# Minibinder mutations against an L,D-TPase catalytic domain

The target was an L,D-TPase catalytic domain-containing protein from Gammaproteobacteria.

Target sequence: MSTWADVDLIKVDKSKRRMYLIDGNEVIREFRIALGKQPKGHKTTEGDQRTPEGLYFLDFILEDSKYYRSVHISYPNAQDLENARRFNLNPGGNIKIHGLKNGETKSASYIQSFDWTNGCIALTNQEMDEFIELVELGTPIEIYW

Starting binder: QRRYMSFEEFLARPRLRAYYLAQFRLFLELERRNGDKTLKDRFFKALAGPSPDSDPEESAAQKAFFEEMFEWLEREARQ

This is the structural model for those sequences.
């Protein structure tokens, strides 16, 4: 049943605001995403409004999020924490892929036309449903500019 | 259907288990080399910290999951 498509890698091209779900060598789904309000550059500090860059994993799902549904990614990783230690920084956390704010009345196409998060990656609610149907916990996500 | 990942579901995910075990073992090695024993605590606090995008019940569920995972990692990484 799950042999239709098994997503084994997620790629996020921040410069294009695109997320690609990949099965082997094939992109099987592509989403237009919104990023943190400071979209360029790797997240290093709590509150910097940047979306992380690097390799992470999907590790936890929240079905009743203030942003519809959300999937936690494994930011910060060991490298992020060591860098933060060396420079005496708080790297932050709780970076997620999530839907739109609950109760939003503006169109999804309008909301997703700009980078509005504090560092998370936003999908529309319908895209979030499709995302969760296609991925599983433990799927790697590679985020780059 | 509820999609909270319970600790049992974490144990059923070999790639995720392997990832966190590798990260935890790296922290143990860095603690040994550098003498800084706070890296594991910082890792836990970063993962289990309050989430501004979740209500308190969801934040508590996330925290409880990572607490259980961390206890398991402590046992497994030292085996």
């Amino acid at each position: 049943m799950s042999t239709w498509a098994d997503v084994d890698l997620i790629k996020v091209d921040k410069s294009k605001r695109r997320m690609y779900l990949i099965d082997g060598n094939e992109v099987i789904r592509e989403f237009r995403i919104a990023l943190g309000k400071q979209p360029k550059g790797h997240k290093t500090t709590e509150g910097d409004q940047r979306t992380p860059e690097g390799l992470y994993f999907l590790d936890f799902i929240l079905e009743d999020s203030k942003y519809y549904r959300s999937v936690h990614i494994s930011y910060p990783n060991a490298q992020d924490l060591e860098n933060a230690r060396r420079f005496n920084l708080n790297p932050g956390g709780n970076i997620k892929i999530h839907g739109l704010k609950n109760g939003e009345t503006k169109s999804a196409s309008y909301i997703q036309s700009f980078d509005w998060t504090n560092g998370c990656i936003a999908l529309t609610n319908q895209e979030m449903d499709e995302f969760i149907e296609l991925v599983e916990l433990g799927t790697p996500i590679e985020i780059y500019w | 259907q509820r999609r909270y990942m319970s600790f049992e579901e974490f144990l059923a995910r070999p790639r995720l288990r392997a990832y966190y075990l590798a990260q935890f073992r790296l922290f143990l090695e860095l603690e040994r080399r550098n003498g800084d024993k706070t890296l594991k605590d910082r890792f836990f606090k970063a993962l289990a910290g309050p989430s501004p995008d979740s209500d308190p019940e969801e934040s508590a569920a996330q925290k409880a999951f990572f607490e259980e995972m961390f206890e398991w990692l402590e046992r497994e990484a030292r085996q």

Nothing was measured in a lab, and every structure and outcome here was computed.

## The binder's N-terminal loop and helical face

Step 1 was M5→S/L16→I. M5, in the N-terminal loop, had packed on target D59 and L137, and L16, in helix 2, on target D59 and G138. Introduced into the starting design, the pair produced no net change in predicted binding and was not kept. S5 lay against target F60 and hydrogen-bonded to the I61 backbone, while I16 held leucine's contacts and added target L137. Isoleucine probably filled the space much as leucine had.

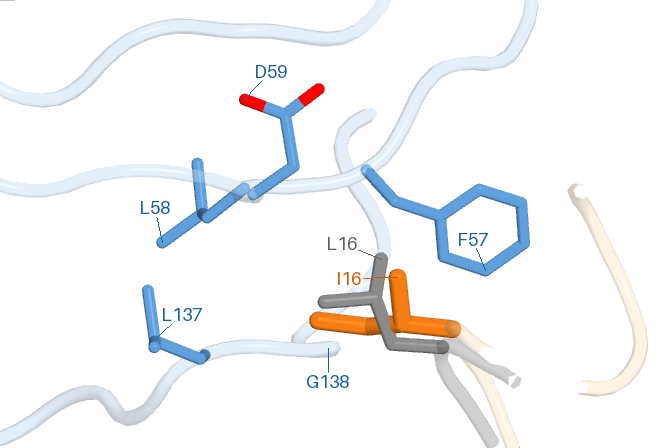
L16→I near target D59, L137 and G138, with the old side chain gray, the new one orange and target residues blue. In every panel, a dashed line is a polar contact in that particular model; a bond that most other predictions lack is treated as absent in the text.

Step 2 was Y4→A/Q23→E. Y4 had rested on target L62, and Q23, in helix 2, had hydrogen-bonded to the backbone of target A78. The modeled complex suggested that the pair tightened binding, and it became the running best. A4 touched target F60, and E23 kept the bond to A78. Binder A46 and L47 gained backbone hydrogen bonds to target N94 and H72, respectively. Helix 3 may have seated better, but neither mutation could be credited separately.

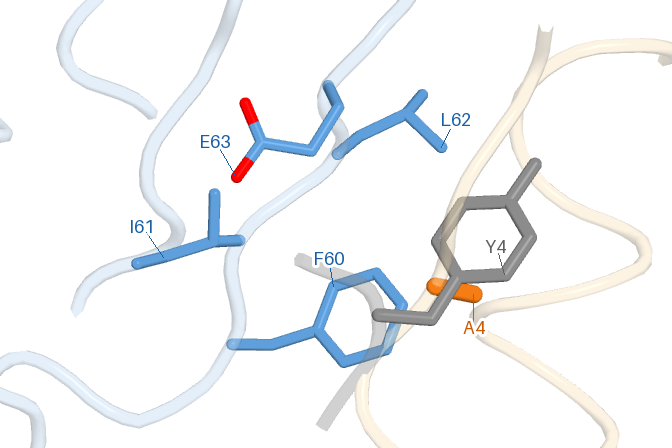
Y4→A beside target F60, I61, L62 and E63.

Step 3 was F43→W/P52→L. F43, in helix 3, had packed on target L81. P52, in the following loop, had contacted target I95, N118 and C120. This mutant looked like an improvement in predicted binding, and both mutations were carried forward. W43 covered target P76 and L81 and hydrogen-bonded to the P76 backbone, while L52 made a backbone bond to target K66. Tryptophan's larger ring and NH donor plausibly suited this patch, though the altered loop may also have contributed.

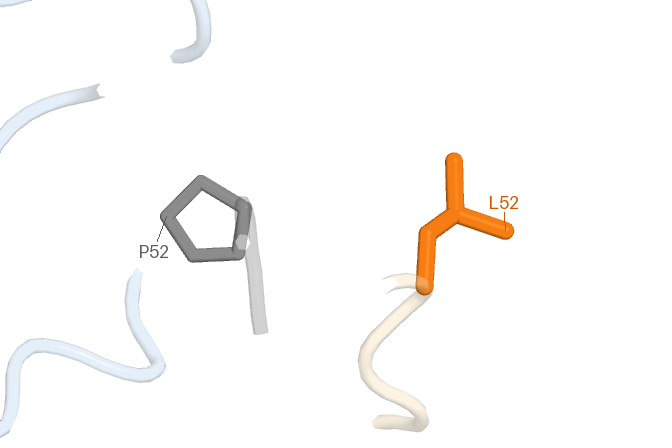
P52→L, with the old binder laid onto the new pose and no target residue close enough to draw.

Step 4 was E23→I/Q62→A. E23 had bonded to the target A78 backbone. Q62, in helix 4, had packed on target F60 and hydrogen-bonded to N94 and K96. Introduced into the running best, the pair produced a predicted loss in binding and was dropped. I23 and A62 still touched target A78 and F60, but neither side chain could form hydrogen bonds, which likely explained the loss. Binder L26 and F27 also came away from A78.

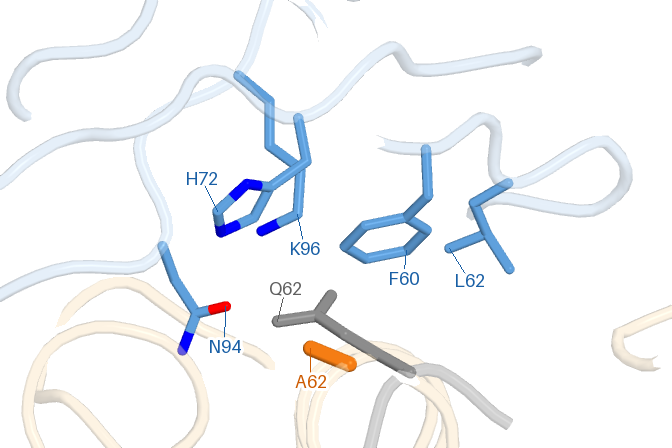
Q62→A among target F60, H72, N94 and K96.

## Binder helices 2 and 3 along target D59 and R85

Step 5 was L16→A alone, at the leucine lying on target D59 and G138. The model suggested looser binding than the running best, so leucine stayed. A16 only grazed target L137 and G138, and binder W43 lost its packing on target P76. A methyl group was apparently too small to fill the space against the target's strand.

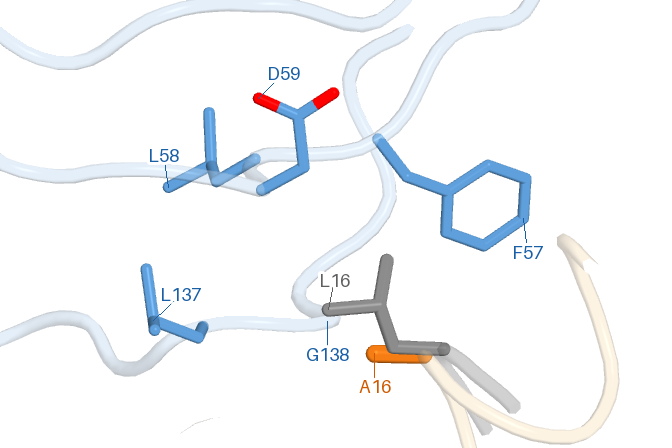
L16→A facing target D59, L137 and G138.

Step 6 was L16→Y/L39→R. L16 had packed on target D59 and G138, and L39, in helix 3, on target R85. In the prediction, this mutant looked like a large setback, and it was discarded. Y16 reached target F57 and bonded to the D59 backbone. R39 formed a salt bridge with target E82 but sat close to the positive R85. Charge repulsion, an oversized ring at 16, or both may have outweighed the new polar contacts.

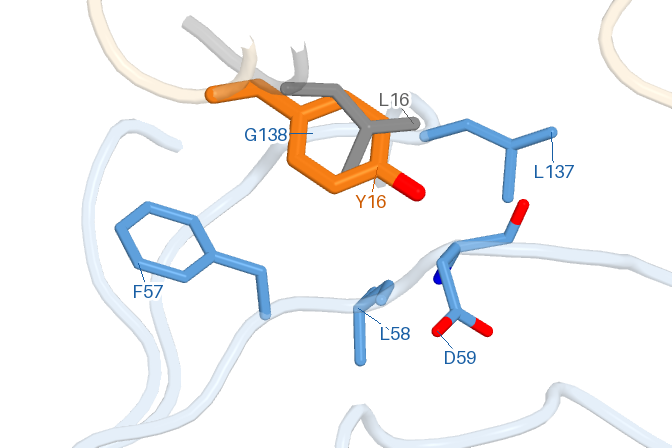
L16→Y near target F57, D59 and G138.

Step 7 was E23→Q/L39→F, changing the hydrogen-bond partner of target A78 and the leucine on target R85. Introduced into the running best, the pair produced no net change in computed binding and was not kept. Q23 preserved the bond, and F39 packed on target L81 and R85, while binder W43 lost its packing on target P76. Hydrogen bonding thus seemed to matter more than charge at 23, and a larger nonpolar residue seemed tolerable at 39.

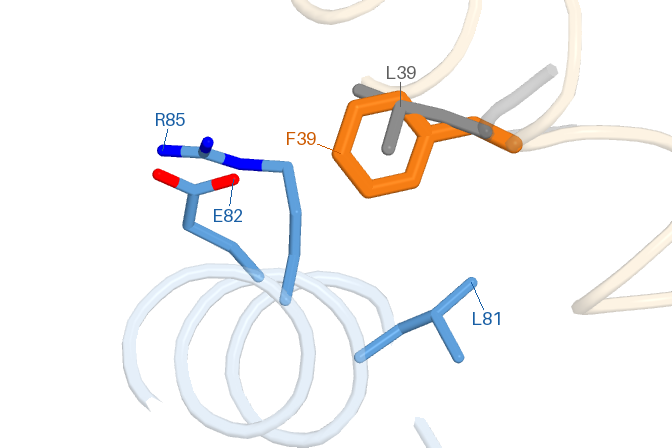
L39→F beside target L81, E82 and R85.

## The loop after binder helix 3 and the surrounding helices

Step 8 was D53→N/D55→Q, both in the loop. D53 had packed on and hydrogen-bonded to target Y67, while D55 had only brushed target K66. The modeled complex suggested unchanged binding, and the running best stood. N53 stayed on Y67 without the hydrogen bond, and Q55 packed on K66. In this loop arrangement, neither negative charge appeared essential.

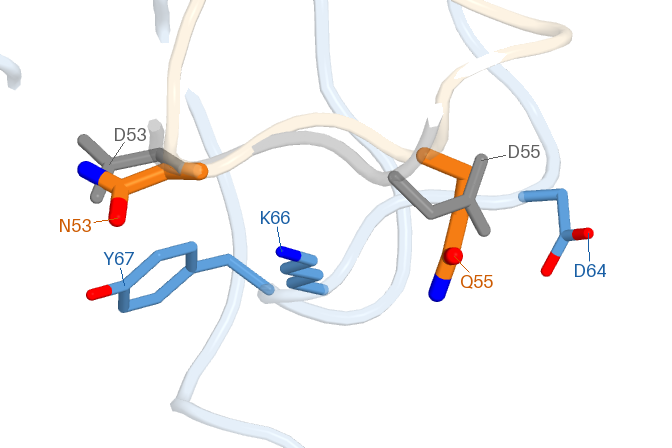
D53→N/D55→Q near target D64, K66 and Y67.

Step 9 was E23→F/E58→R. E23 had bonded to the target A78 backbone. E58, in the loop, had packed on target L62 and S65 and bonded to the K66 backbone, close to the negative D64. This mutant looked far worse in predicted binding and was dropped. It could not be placed on the target with confidence, so no contacts were available to explain the result. Arginine might have seemed a good match for D64, but any benefit did not rescue the pair.

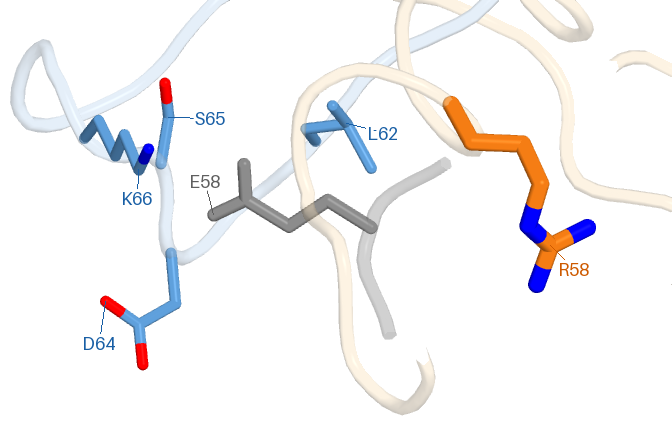
E58→R near target L62, D64, S65 and K66, with the variant laid onto the earlier design's pose.

Step 10 was L16→F/S54→K. L16 had lain on target D59 and G138, and S54, in the loop, had hydrogen-bonded to target K96. Introduced into the running best, the pair produced a large predicted loss in binding and was not kept. The binder took a different pose, with F16 on target D8, G138, T139 and P140, and K54 without a stable partner. The ring may not have fitted leucine's place, and target K96 may have repelled the lysine.

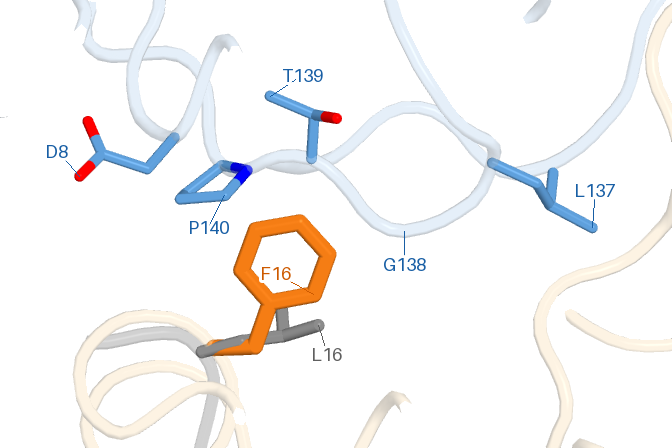
L16→F near target D8, G138, T139 and P140, with the old binder laid onto the new pose.

Step 11 was E23→P/F66→L. E23 had bonded to the target A78 backbone, and F66, in helix 4, had packed on target D59 and H72. The model suggested much looser binding than the running best, which stayed in place. P23 touched A78 without a hydrogen bond, and L66 made no lasting contact with the target. Proline may have strained helix 2, while leucine probably lacked the reach of the phenyl ring.

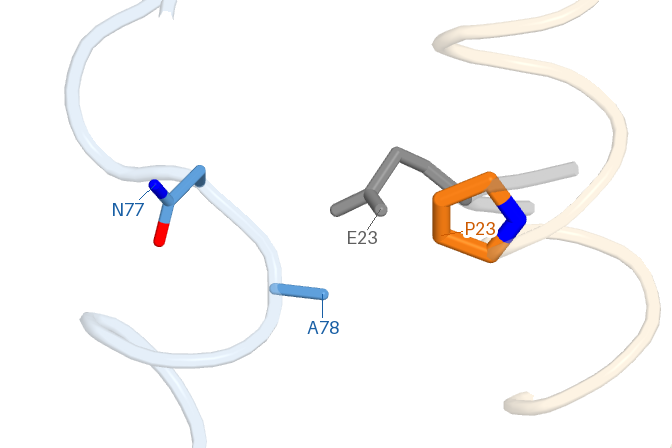
E23→P beside target N77 and A78.

Step 12 was N34→Y alone, in helix 2, where the asparagine had hardly reached target E82 and R85. This mutant looked like an improvement in modeled binding and became the running best. Y34 packed on both residues and hydrogen-bonded to E82. Tyrosine likely suited this charged helix by offering a ring for the long side chains to lie against and a hydroxyl for the carboxylate. Farther away, binder A46 and L47 regained backbone bonds to target N94 and H72, and L52 left target K66.

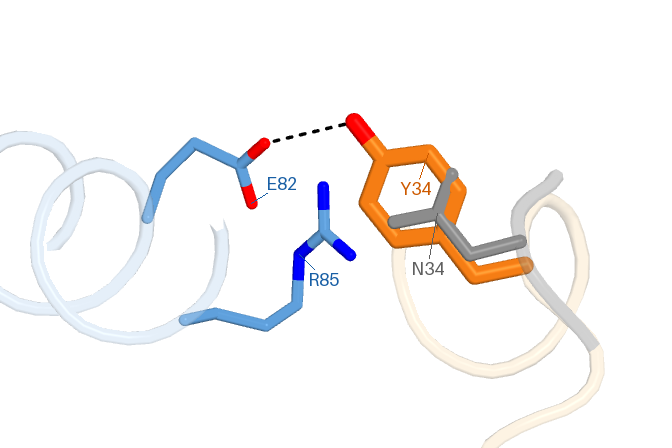
N34→Y against target E82 and R85.

## Binder aromatics and the loop around D53

Step 13 was Y19→A/G49→A. Y19, in helix 2, had packed on target F57 and S74 and hydrogen-bonded to S74. G49, in the loop, had only skimmed target N94. Introduced into the running best, the pair produced a large loss in predicted binding and was discarded. A19 retained only the F57 contact, and A49 made a backbone bond to N94. The pose shifted, breaking the salt bridge between binder R13 and target E136. Losing tyrosine's ring and hydroxyl, or glycine's flexibility, could have unseated the binder.

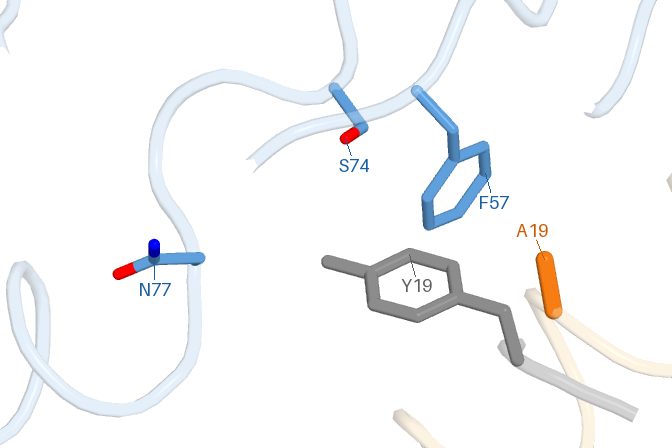
Y19→A near target F57, S74 and N77.

Step 14 was L52→A/D53→E. In the running best, L52 had packed on target E46 and made a backbone bond to it. D53 had nestled among target K43, E46 and I95, forming a salt bridge with K43 and bonding to the G47 and G93 backbones. The modeled complex suggested looser binding, and the pair was dropped. A52 scarcely touched target K66, and E53 bonded to target N118 instead. The loop had apparently given up a well-matched polar site.

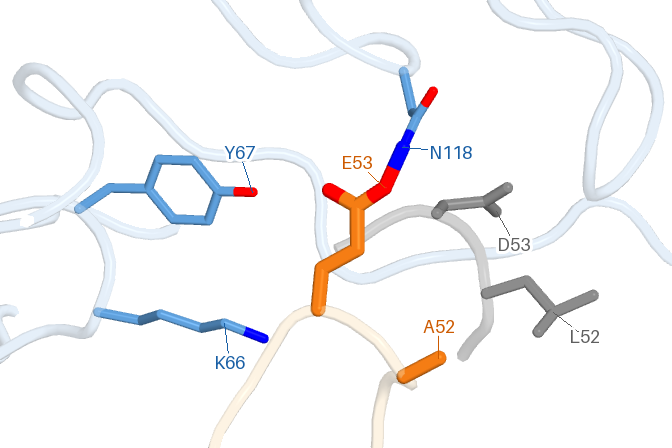
L52→A/D53→E near target K66, Y67 and N118, with the old binder laid onto the new pose.

Step 15 was Y19→A/D53→E, replacing the tyrosine on target F57 and S74 and the aspartate paired with target K43. This mutant looked like a setback in predicted binding and was not kept. The pose shifted, A19 touched only F57, and E53 lay on target Y67 and N118. Both shifts with A19 hinted that the tyrosine helped position helix 2, though its effect was never isolated.

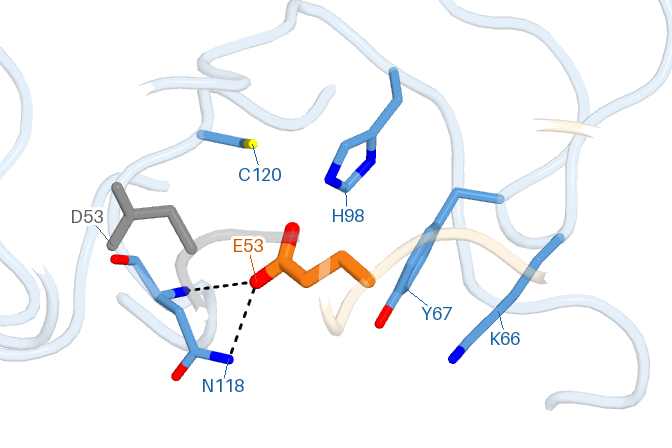
D53→E near target Y67, H98, N118 and C120, with the old binder laid onto the new pose.

Step 16 was D53→E alone, at the aspartate held by target K43, G47 and G93. Introduced into the running best, it produced a computed loss in binding, so aspartate stayed. E53 again moved to target Y67 and N118, and binder A46 and L47 lost their backbone bonds to target N94. With the charge unchanged, the extra methylene probably spoiled the fit. This mutation could also account for much of the loss in steps 14 and 15.

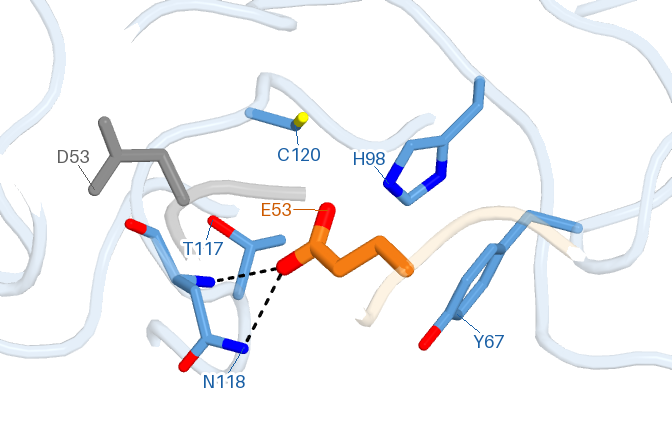
D53→E near target Y67, T117 and N118, with the old binder laid onto the new pose.

Step 17 was E23→F/F66→Y. E23 had packed on target A78 and bonded to its backbone, and F66 had rested on target D59, F60 and H72. The model suggested far looser binding than the running best, and the pair was dropped. F23 spread over target N77, A78 and L81 without a hydrogen bond. Y66 bonded to target D59 but left F60 and H72, and binder Y34 lost target E82. The added bulk at either position may have pushed neighboring contacts apart.

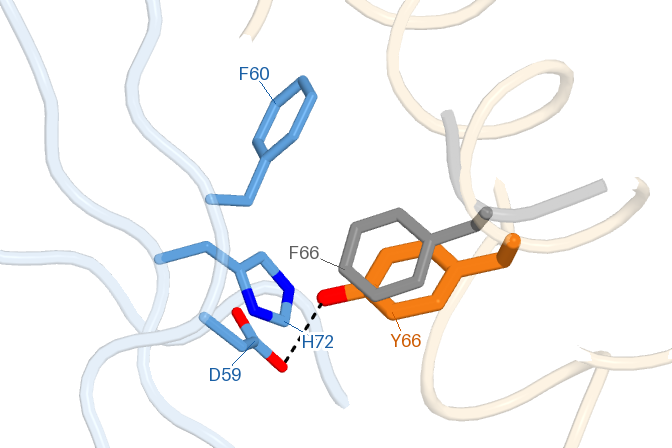
F66→Y beside target D59, F60 and H72.

## The whole interface

The best design overall came from step 12 and carried Y4→A/Q23→E/N34→Y/F43→W/P52→L. It was predicted to bind far better than the start, with a confidently modeled interface.

Final binder: QRRAMSFEEFLARPRLRAYYLAEFRLFLELERRYGDKTLKDRWFKALAGPSLDSDPEESAAQKAFFEEMFEWLEREARQ

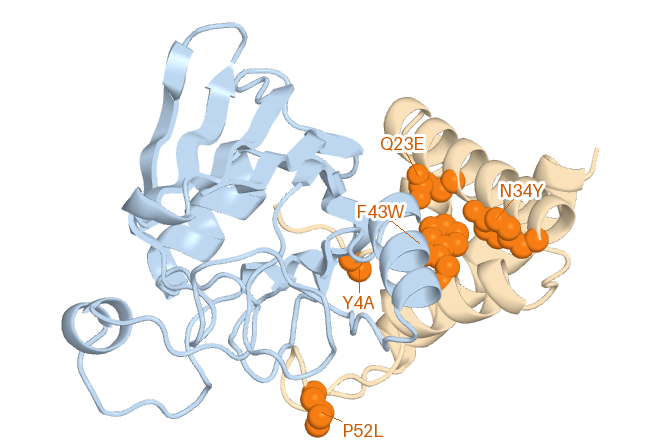
The whole final complex, with the target pale blue, the binder pale orange and side chains that differ from the start as orange spheres.

Along the target's strands, the predictions favored a medium aliphatic side chain at binder position 16, against target D59 and G138. They also favored keeping binder Y19 on target F57 and S74, Q62 bonded to target N94 and K96, and F66 on target D59, F60 and H72, although these were only changed in pairs.

Along the target's helix, they favored glutamate or glutamine at binder position 23 for the A78 backbone, tyrosine at 34 for E82 and R85, and leucine or phenylalanine at 39 for R85. Tryptophan at 43, over target P76 and L81, was part of a favored pair. In the binder's final loop arrangement, they favored the short aspartate at 53, beside target K43.

Alanine at 16 and glutamate at 53 each weakened predicted binding on their own. On the less direct evidence of paired mutations, the predictions also argued against aromatics at 16, nonpolar residues at 23, and positive charges at 39 or 54, near target R85 and K96.